# Mutating a helical minibinder against a DUF1877 domain-containing protein

The target was a DUF1877 domain-containing protein, possibly represented here by a single domain.

Target sequence: MSCLGVHFAITAEEASAIEHLDDEQDRLFHLQEVIEEQYFENQREYIAESDHAWDAMHRSLADGTLDLNGGVYPLNHTVLAGKLLYTGDDYIMSLKSPKDVESIAQALTEISESEFRDRYNRIDTPTYQGELSEEDFQYTWDSLQGVRELYSRAASEGRYVLFTADQ

Starting binder, 74 residues: GLTPEEERLFRALSKALWLRYRAEKKKLRDSHEEKVAKASGEDRARLFRKYYANFLKLRAKYKADKKALKESFQ

The predicted pose of the binder on its target:
């Protein structure tokens, strides 16, 4: 059950503030009450919202599955993977370093719509909870454009990227 | 601004409100999962749309309650 996928391009100071919290419940509280509040209110150019599209997006950039070890770096770190800051099943919180952000941003520029479609068509159908369709492909591809723009901005400014999903 | 004592109280009440919101979300999510476990494929899509709508309503209520809490300390 996948919803409310969001990428945030955050500063090193903001990433450090989350990482310095040892309790993962405190990390989640800080994310929801500090980072999300500030970014949605004042910094929307540093957000890419994908809602449900993050699942198919990850699978298409990786090996067709949500396995964190599946696929090839750097594309398979675009959504999931990276540094996991939360382990509960009700939320995802995945942090990408500026070095990873730079590599991901470059790799995303090389993905054409036709290549992404070939990848989408290889999604592991039995485990995918959505319905594979042209509409779902277009939704996923359109959401990826926002993510690509976010990574480009983050790379140019030396930012971290934090992927979140409120499940 | 707030005194140090008021800041500590505000933080404690904010955390309590957040924990209540998370408990309410857990109940909603658990109820949804029970319904999905018993449902056909077509019903699962309908159940998800209902869950998602109720989840967004719960989030909106939490944001309103948060705002009210902040205002009570002004």
């Amino acid at each position: 059950m996948s919803c409310l996928g969001v990428h945030f391009a955050i500063t090193a100071e903001e990433a450090s503030a989350i990482e310095h919290l040892d309790d993962e419940q405190d990390r989640l509280f800080h994310l929801q009450e500090v980072i999300e509040e500030q970014y949605f209110e004042n910094q929307r150019e540093y957000i890419a919202e994908s809602d449900h599209a993050w699942d198919a997006m990850h699978r298409s950039l990786a090996d067709g599955t949500l396995d964190l070890n599946g696929g090839v770096y750097p594309l398979n770190h675009t959504v999931l993977a990276g540094k996991l800051l939360y382990t509960g099943d009700d939320y995802i919180m995945s942090l990408k370093s500026p070095k990873d952000v730079e590599s991901i941003a470059q790799a995303l520029t090389e993905i054409s719509e036709s290549e992404f479609r070939d990848r989408y068509n290889r999604i592991d159908t039995p485990t995918y909870q959505g319905e594979l369709s042209e509409e779902d492909f277009q939704y996923t591809w359109d959401s990826l454009q926002g993510v690509r723009e976010l990574y480009s901005r983050a790379a140019s400014e030396g930012r971290y990227v934090l992927f979140t999903a409120d499940q | 601004g707030l005194t140090p004592e008021e800041e500590r109280l505000f933080r404690a009440l904010s955390k309590a409100l957040w924990l209540r919101y998370r408990a309410e979300k857990k109940k909603l999510r658990d109820s949804h999962e029970e319904k999905v476990a018993k449902a056909s494929g077509e019903d699962r899509a309908r159940l998800f749309r209902k869950y998602y709508a109720n989840f967004l309503k719960l989030r909106a209520k939490y944001k309103a309650d948060k705002k009210a809490l902040k205002e009570s300390f002004q």

The target site was largely acidic. It spanned a helical stretch with Leu28 and Phe29 among Asp26, Glu33 and Glu37, strand residues Leu4, Asp51 and Asp166, and loop residues Tyr86, Asp89, Asp90 and Gln167. The binder met it with two helices.

All structures and binding effects were computed from models, and none was measured. Each step was compared with the template, the best design up to that point.

## Step 1: K70Q

With K70Q, predicted binding held steady versus the template. Binder Lys70, on helix 2, had only grazed target Glu37, and glutamine made no lasting contact. Binder Arg22 also lost its hydrogen bond to target Gln25. The peripheral charge appeared dispensable, but the template stayed unchanged.

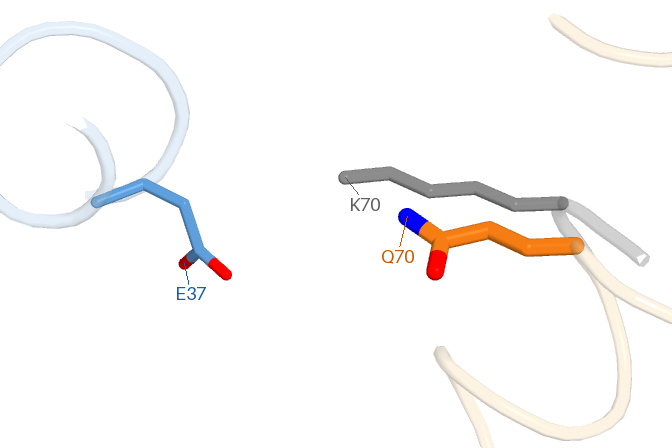
K70Q beside target Glu37, with the old side chain in gray, the new one in orange and target residues in blue. These views use one predicted model apiece and draw its polar contacts as dashes; the text goes by what most predictions agree on, which may be fewer bonds.

## Step 2: W18V, R29Y and F55K

When W18V, R29Y and F55K were combined, predicted binding went down sharply. On binder helix 1, Val18 gave up tryptophan's packing against target Leu28, Phe29 and Glu33, and Tyr29 lost arginine's contacts, including a salt bridge to target Asp89. On helix 2, Lys55 traded aromatic packing for hydrogen bonds to the target backbone at Asp166 and Gln167. No single mutation could be blamed.

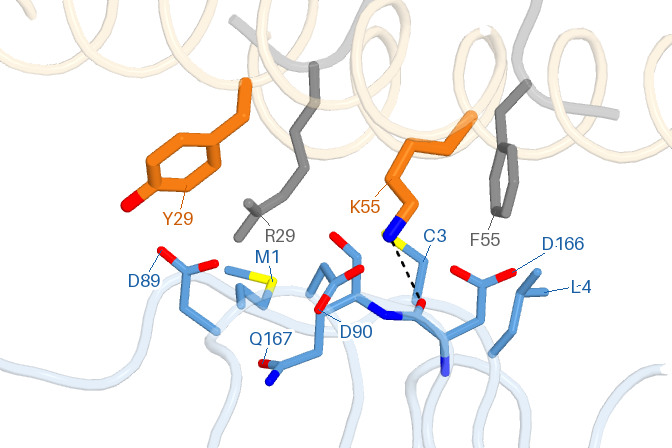
F55K and R29Y with target Met1, Cys3, Leu4, Asp89, Asp90, Asp166 and Gln167.

## Step 3: F55G

Carrying F55G, the binder was predicted to underperform the template. Its Phe55 ring had rested against target Cys3, Leu4 and Asp166, whereas glycine reached nothing. Binder Arg22 also lost hydrogen bonds to target Gln25 and Tyr86. The lost nonpolar surface probably mattered, as might glycine's tendency to loosen helices.

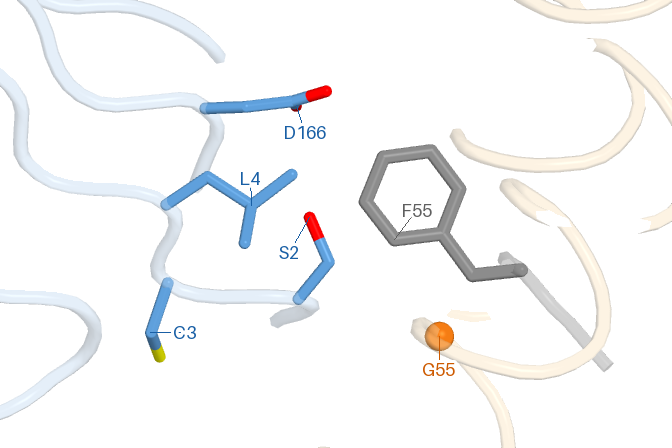
F55G with target Cys3, Leu4 and Asp166.

## Step 4: R22Y, Y52K and F55A

R22Y, Y52K and F55A together made predicted binding deteriorate severely. Binder Arg22 had formed a salt bridge with target Asp90, Tyr52 had hydrogen-bonded to target Asp51, and Phe55 had covered target Leu4. The variant could not be placed reliably, so its new contacts were unknown.

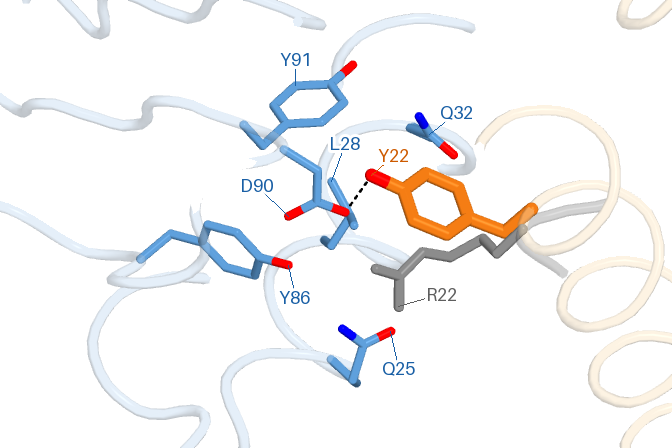
R22Y with target Gln25, Leu28, Tyr86 and Asp90.

## Step 5: K25Y, F48Y and K66N

Under K25Y, F48Y and K66N, modelled binding fell steeply. Binder Tyr25, on helix 1, lost lysine's salt bridge to target Asp166. On helix 2, Asn66 replaced salt bridges to target Glu33 and Glu37 with a hydrogen bond to Glu33, while Tyr48 left target His52 and hydrogen-bonded to Gln129. Removing positive charge opposite an acidic surface was a plausible cause.

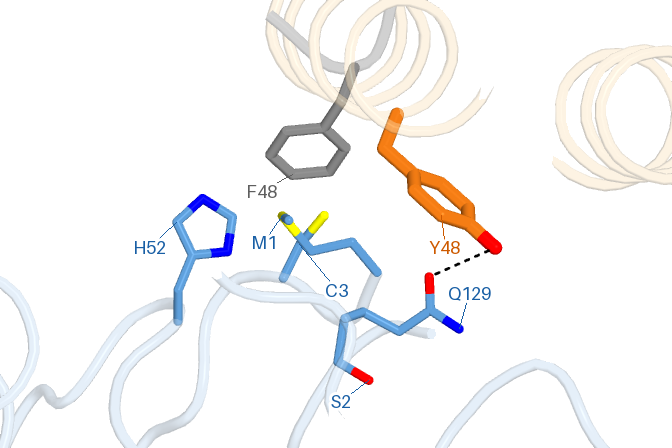
F48Y with target Met1, His52 and Gln129.

## Step 6: Y51R

A binder containing Y51R was expected to bind less well than the template. Its Tyr51, on helix 2, had leaned against target Met1, whereas arginine hydrogen-bonded to the backbone of target Gln167. Binder Phe48 shifted from target His52 toward Gln129. The new polar contact apparently did not repay the lost packing.

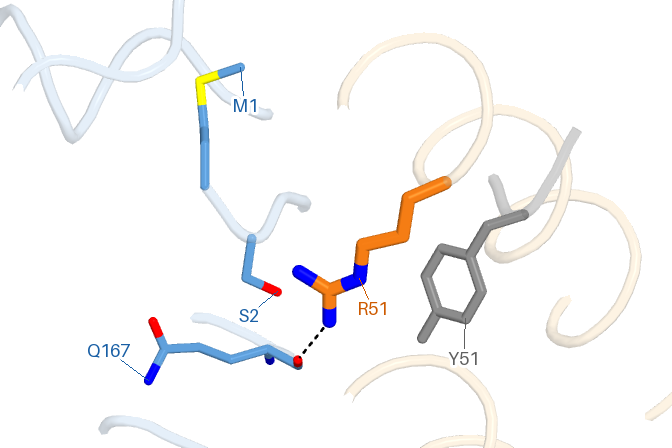
Y51R with target Met1, Ser2 and Gln167.

## Step 7: F48T

With F48T, predicted binding weakened. Binder Phe48 had lain against target Met1 and His52, but threonine only brushed Met1 and Gln129, and binder Tyr52 lost its hydrogen bond to target Asp51. A small, β-branched residue may have supported this part of the helix less well than a large aromatic one.

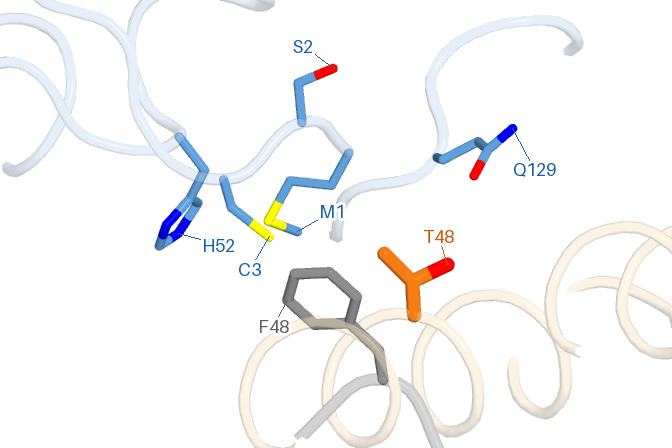
F48T with target Met1, His52 and Gln129.

## Step 8: K66R

The effect of K66R was that computed binding went down. Like lysine, binder Arg66 lay against target Glu33 and formed salt bridges with Glu33 and Glu37. The contacts did not explain the decline, but conserving charge was evidently not enough.

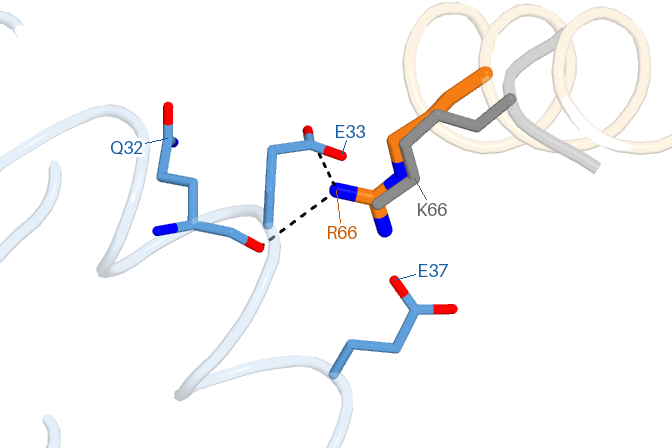
K66R with target Glu33 and Glu37.

## Step 9: R11E, R49K and R59Y

With R11E, R49K and R59Y included, the binder was predicted to trail the template. Its position 11, on helix 1, engaged the target neither before nor after. On helix 2, Lys49 just reached target Glu131, and Tyr59 exchanged arginine's packing against target Leu4 for a glancing contact with Glu36. The lower net positive charge may also have contributed.

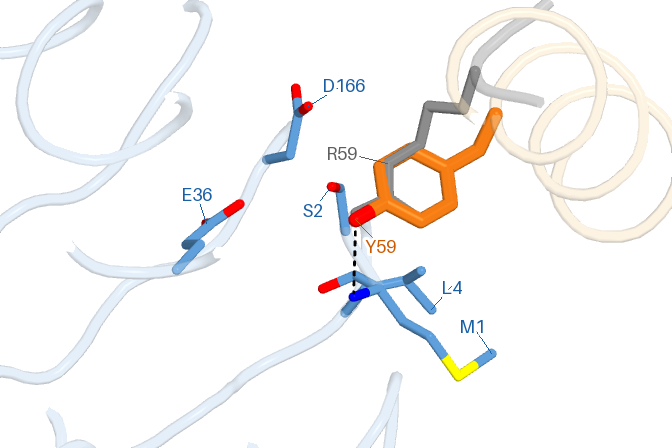
R59Y with target Leu4, Glu36 and Asp166.

## Step 10: K25E, Y52M and L56W

K25E, Y52M and L56W jointly caused a large drop in predicted binding. None of the new side chains engaged the target consistently. Binder Glu25 put a negative charge where lysine had paired with target Asp166, and Met52 lost tyrosine's contacts with target Cys3 and Asp51. Trp56 failed to extend leucine's slight contact with target Leu4.

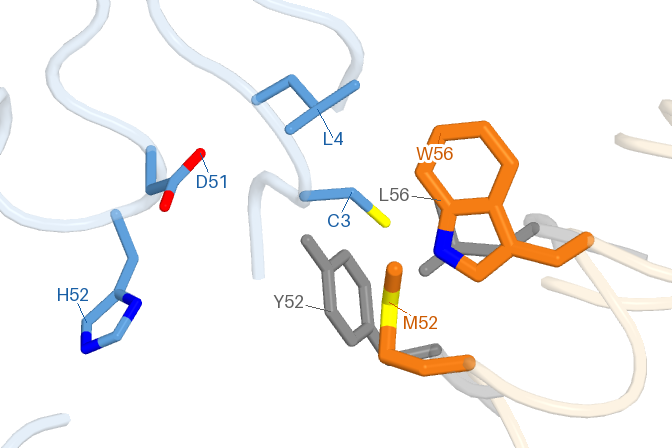
Y52M and L56W with target Cys3, Leu4, Asp51 and His52.

## Step 11: Y21F, R59E and K66N

On introducing Y21F, R59E and K66N, modelled binding went far down. Binder Tyr21, on helix 1, had skimmed target Asp166, Arg59 had touched target Leu4, and Lys66 had paired with target Glu33 and Glu37. No dependable pose emerged for the variant. Poorer charge complementarity was a possible explanation.

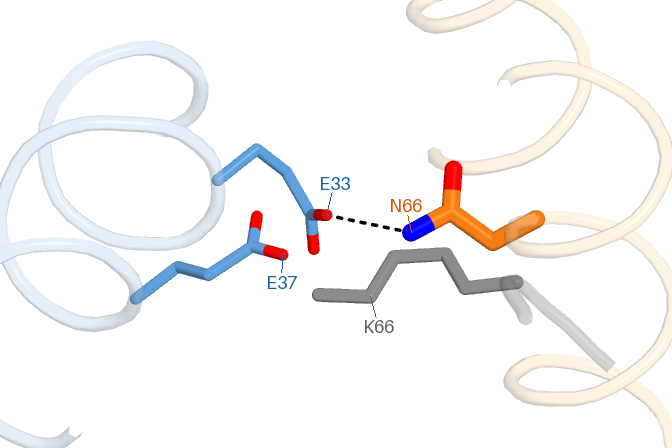
K66N with target Glu33 and Glu37.

## Step 12: K25A

The binder bearing K25A was predicted to track the template closely. Alanine lost lysine's salt bridge to target Asp166 and its packing against Gln167, although binder Arg29 now packed against Gln167, perhaps compensating. In this background the salt bridge appeared expendable. The starting design remained the template.

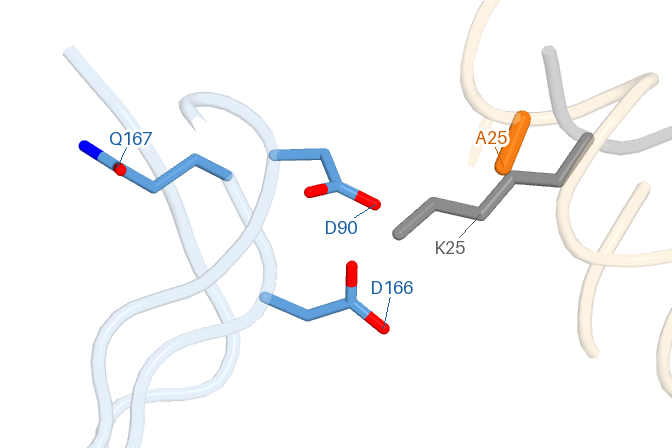
K25A with target Asp90, Asp166 and Gln167.

## Step 13: W18L

With W18L, predicted binding improved over the template. Binder Trp18 had spread across target Leu28, Phe29 and Glu33 and hydrogen-bonded to Gln32, while leucine touched only Leu28. However, binder Arg11 and Ser14 now met target Phe29, and binder Tyr21 settled against target Asp166, although Lys15 and Arg29 gave up some contacts. The smaller hydrophobic residue may have let helix 1 seat differently. This variant became the template.

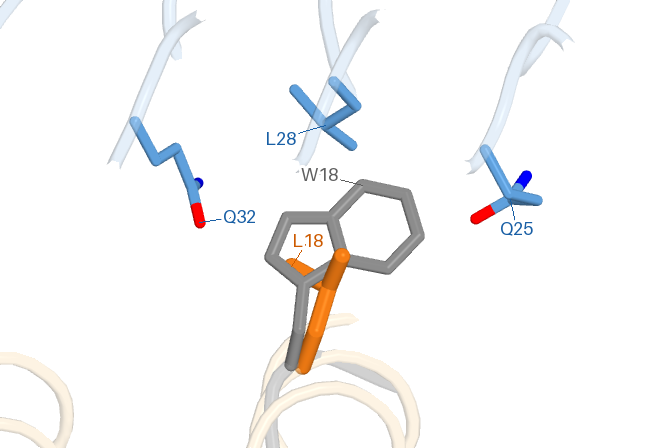
W18L with target Gln25, Leu28 and Gln32, the old binder overlaid on the new pose.

## Step 14: Y21A

What followed Y21A was a steep fall in predicted binding. In the new template, binder Tyr21 both packed against and hydrogen-bonded to target Asp166, and alanine did neither. Binder Arg29 also lost its hydrogen bond to the backbone of target Gln167. The once marginal tyrosine seemed to have become an anchor.

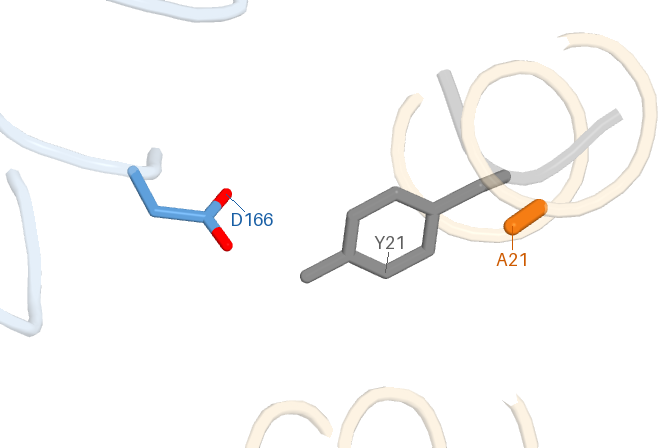
Y21A with target Asp166.

## Step 15: K25Q

With K25Q present, the binder was expected to fall far short of the template. Its Lys25 had linked the backbone of target Asp90 with the Asp166 carboxylate and lain against Gln167. Neutral glutamine only grazed Asp166 and Gln167. Because alanine had been tolerated earlier, the lysine may have gained importance after W18L, although the different substitutions left this uncertain.

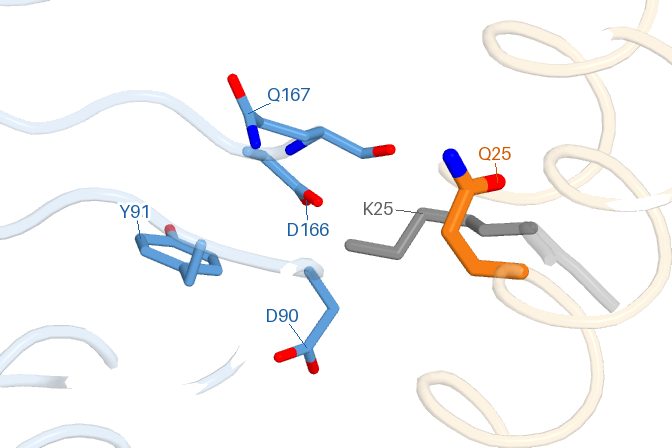
K25Q with target Asp90, Tyr91, Asp166 and Gln167.

## Step 16: K15H, L18I and F55N

K15H, L18I and F55N together left predicted binding much weaker. The pose shifted. On binder helix 1, His15 reached target Phe29 and Glu33, where lysine had made no stable contact, and Ile18 moved from target Leu28 to Phe29, Gln32 and Glu33. Binder Asn55 kept target Cys3 but lost Leu4, Asp166 and Gln167. That loss echoed F55G, although its share could not be separated.

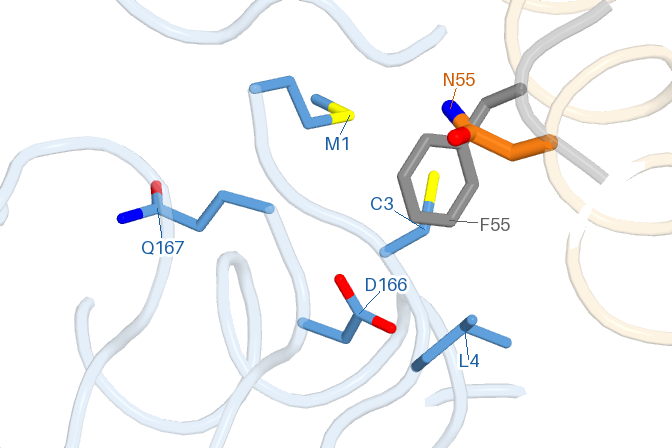
F55N with target Cys3, Leu4, Asp166 and Gln167.

## Step 17: R22Q, F48W and R59K

When R22Q, F48W and R59K were made together, predicted binding went up. Binder Gln22 replaced arginine's salt bridge to target Asp90 with hydrogen bonds to Gln25, Tyr86 and Asp90, and binder Lys25 gained a salt bridge to Asp90. An amide, able to both donate and accept hydrogen bonds, plausibly suited this polar cluster.

Binder Trp48 lost phenylalanine's contacts with target His52 and Gln129, while Lys59 kept arginine's salt bridge to target Asp166 but left Leu4. No mutation could be credited alone, and all three entered the template.

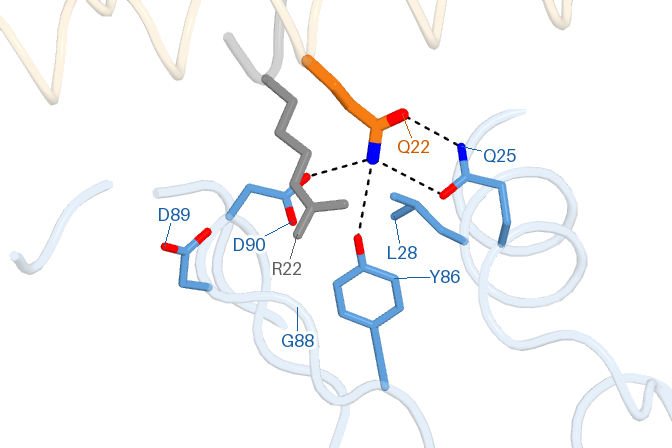
R22Q with target Gln25, Tyr86 and Asp90.

## Step 18: Y21N, Q22K and K66N

Carrying Y21N, Q22K and K66N, the binder was predicted to underperform the template by a wide margin. Its Asn21 lost target Asp166, as alanine had. Binder Lys22 merely rested against target Asp90, without glutamine's hydrogen bonds, and Asn66 reduced the salt bridge with target Glu33 to a hydrogen bond. The template was retained.

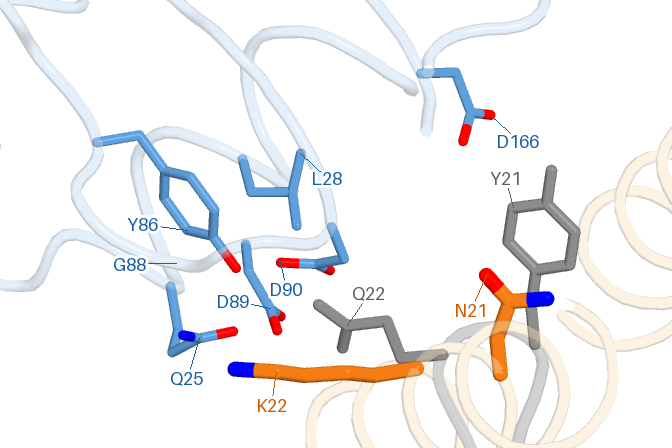
Q22K and Y21N with target Gln25, Tyr86, Asp90 and Asp166.

## The final design

The best design came from step 17 and carried W18L, R22Q, F48W and R59K. It was predicted to bind far better than the starting design, with a confidently modelled interface.

Final sequence: GLTPEEERLFRALSKALLLRYQAEKKKLRDSHEEKVAKASGEDRARLWRKYYANFLKLKAKYKADKKALKESFQ

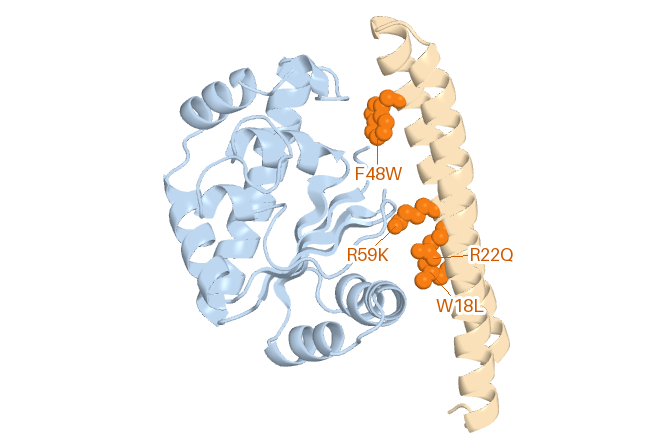
The final complex, with the target in pale blue, the binder in pale orange and side chains that differ from the start as orange spheres.

## What the predictions favored

On binder helix 1, the predictions favored leucine over tryptophan at position 18, against target Leu28 and Phe29. They also favored Tyr21 on target Asp166 and, with Leu18 present, Lys25 between target Asp90 and Asp166. Binder Gln22 fitted the target's Gln25, Tyr86 and Asp90 cluster, and Arg29 held the target backbone at Asp89 and Gln167, but neither position was tested alone.

On helix 2, they favored Phe55 over target Leu4, tyrosine over arginine at 51, a large aromatic over threonine at 48, and lysine over arginine at 66, opposite target Glu33. Binder Tyr52 at target Asp51 and Lys59 at target Asp166 completed this face, with support only from combined mutations.

The models argued against stripping the rings from binder positions 21 and 55 and, less directly, against placing acidic residues at 25 or 59. Extra contacts or positive charge did not guarantee better predicted binding. Overall, the target favored a basic face with well-fitted hydrophobic and aromatic anchors.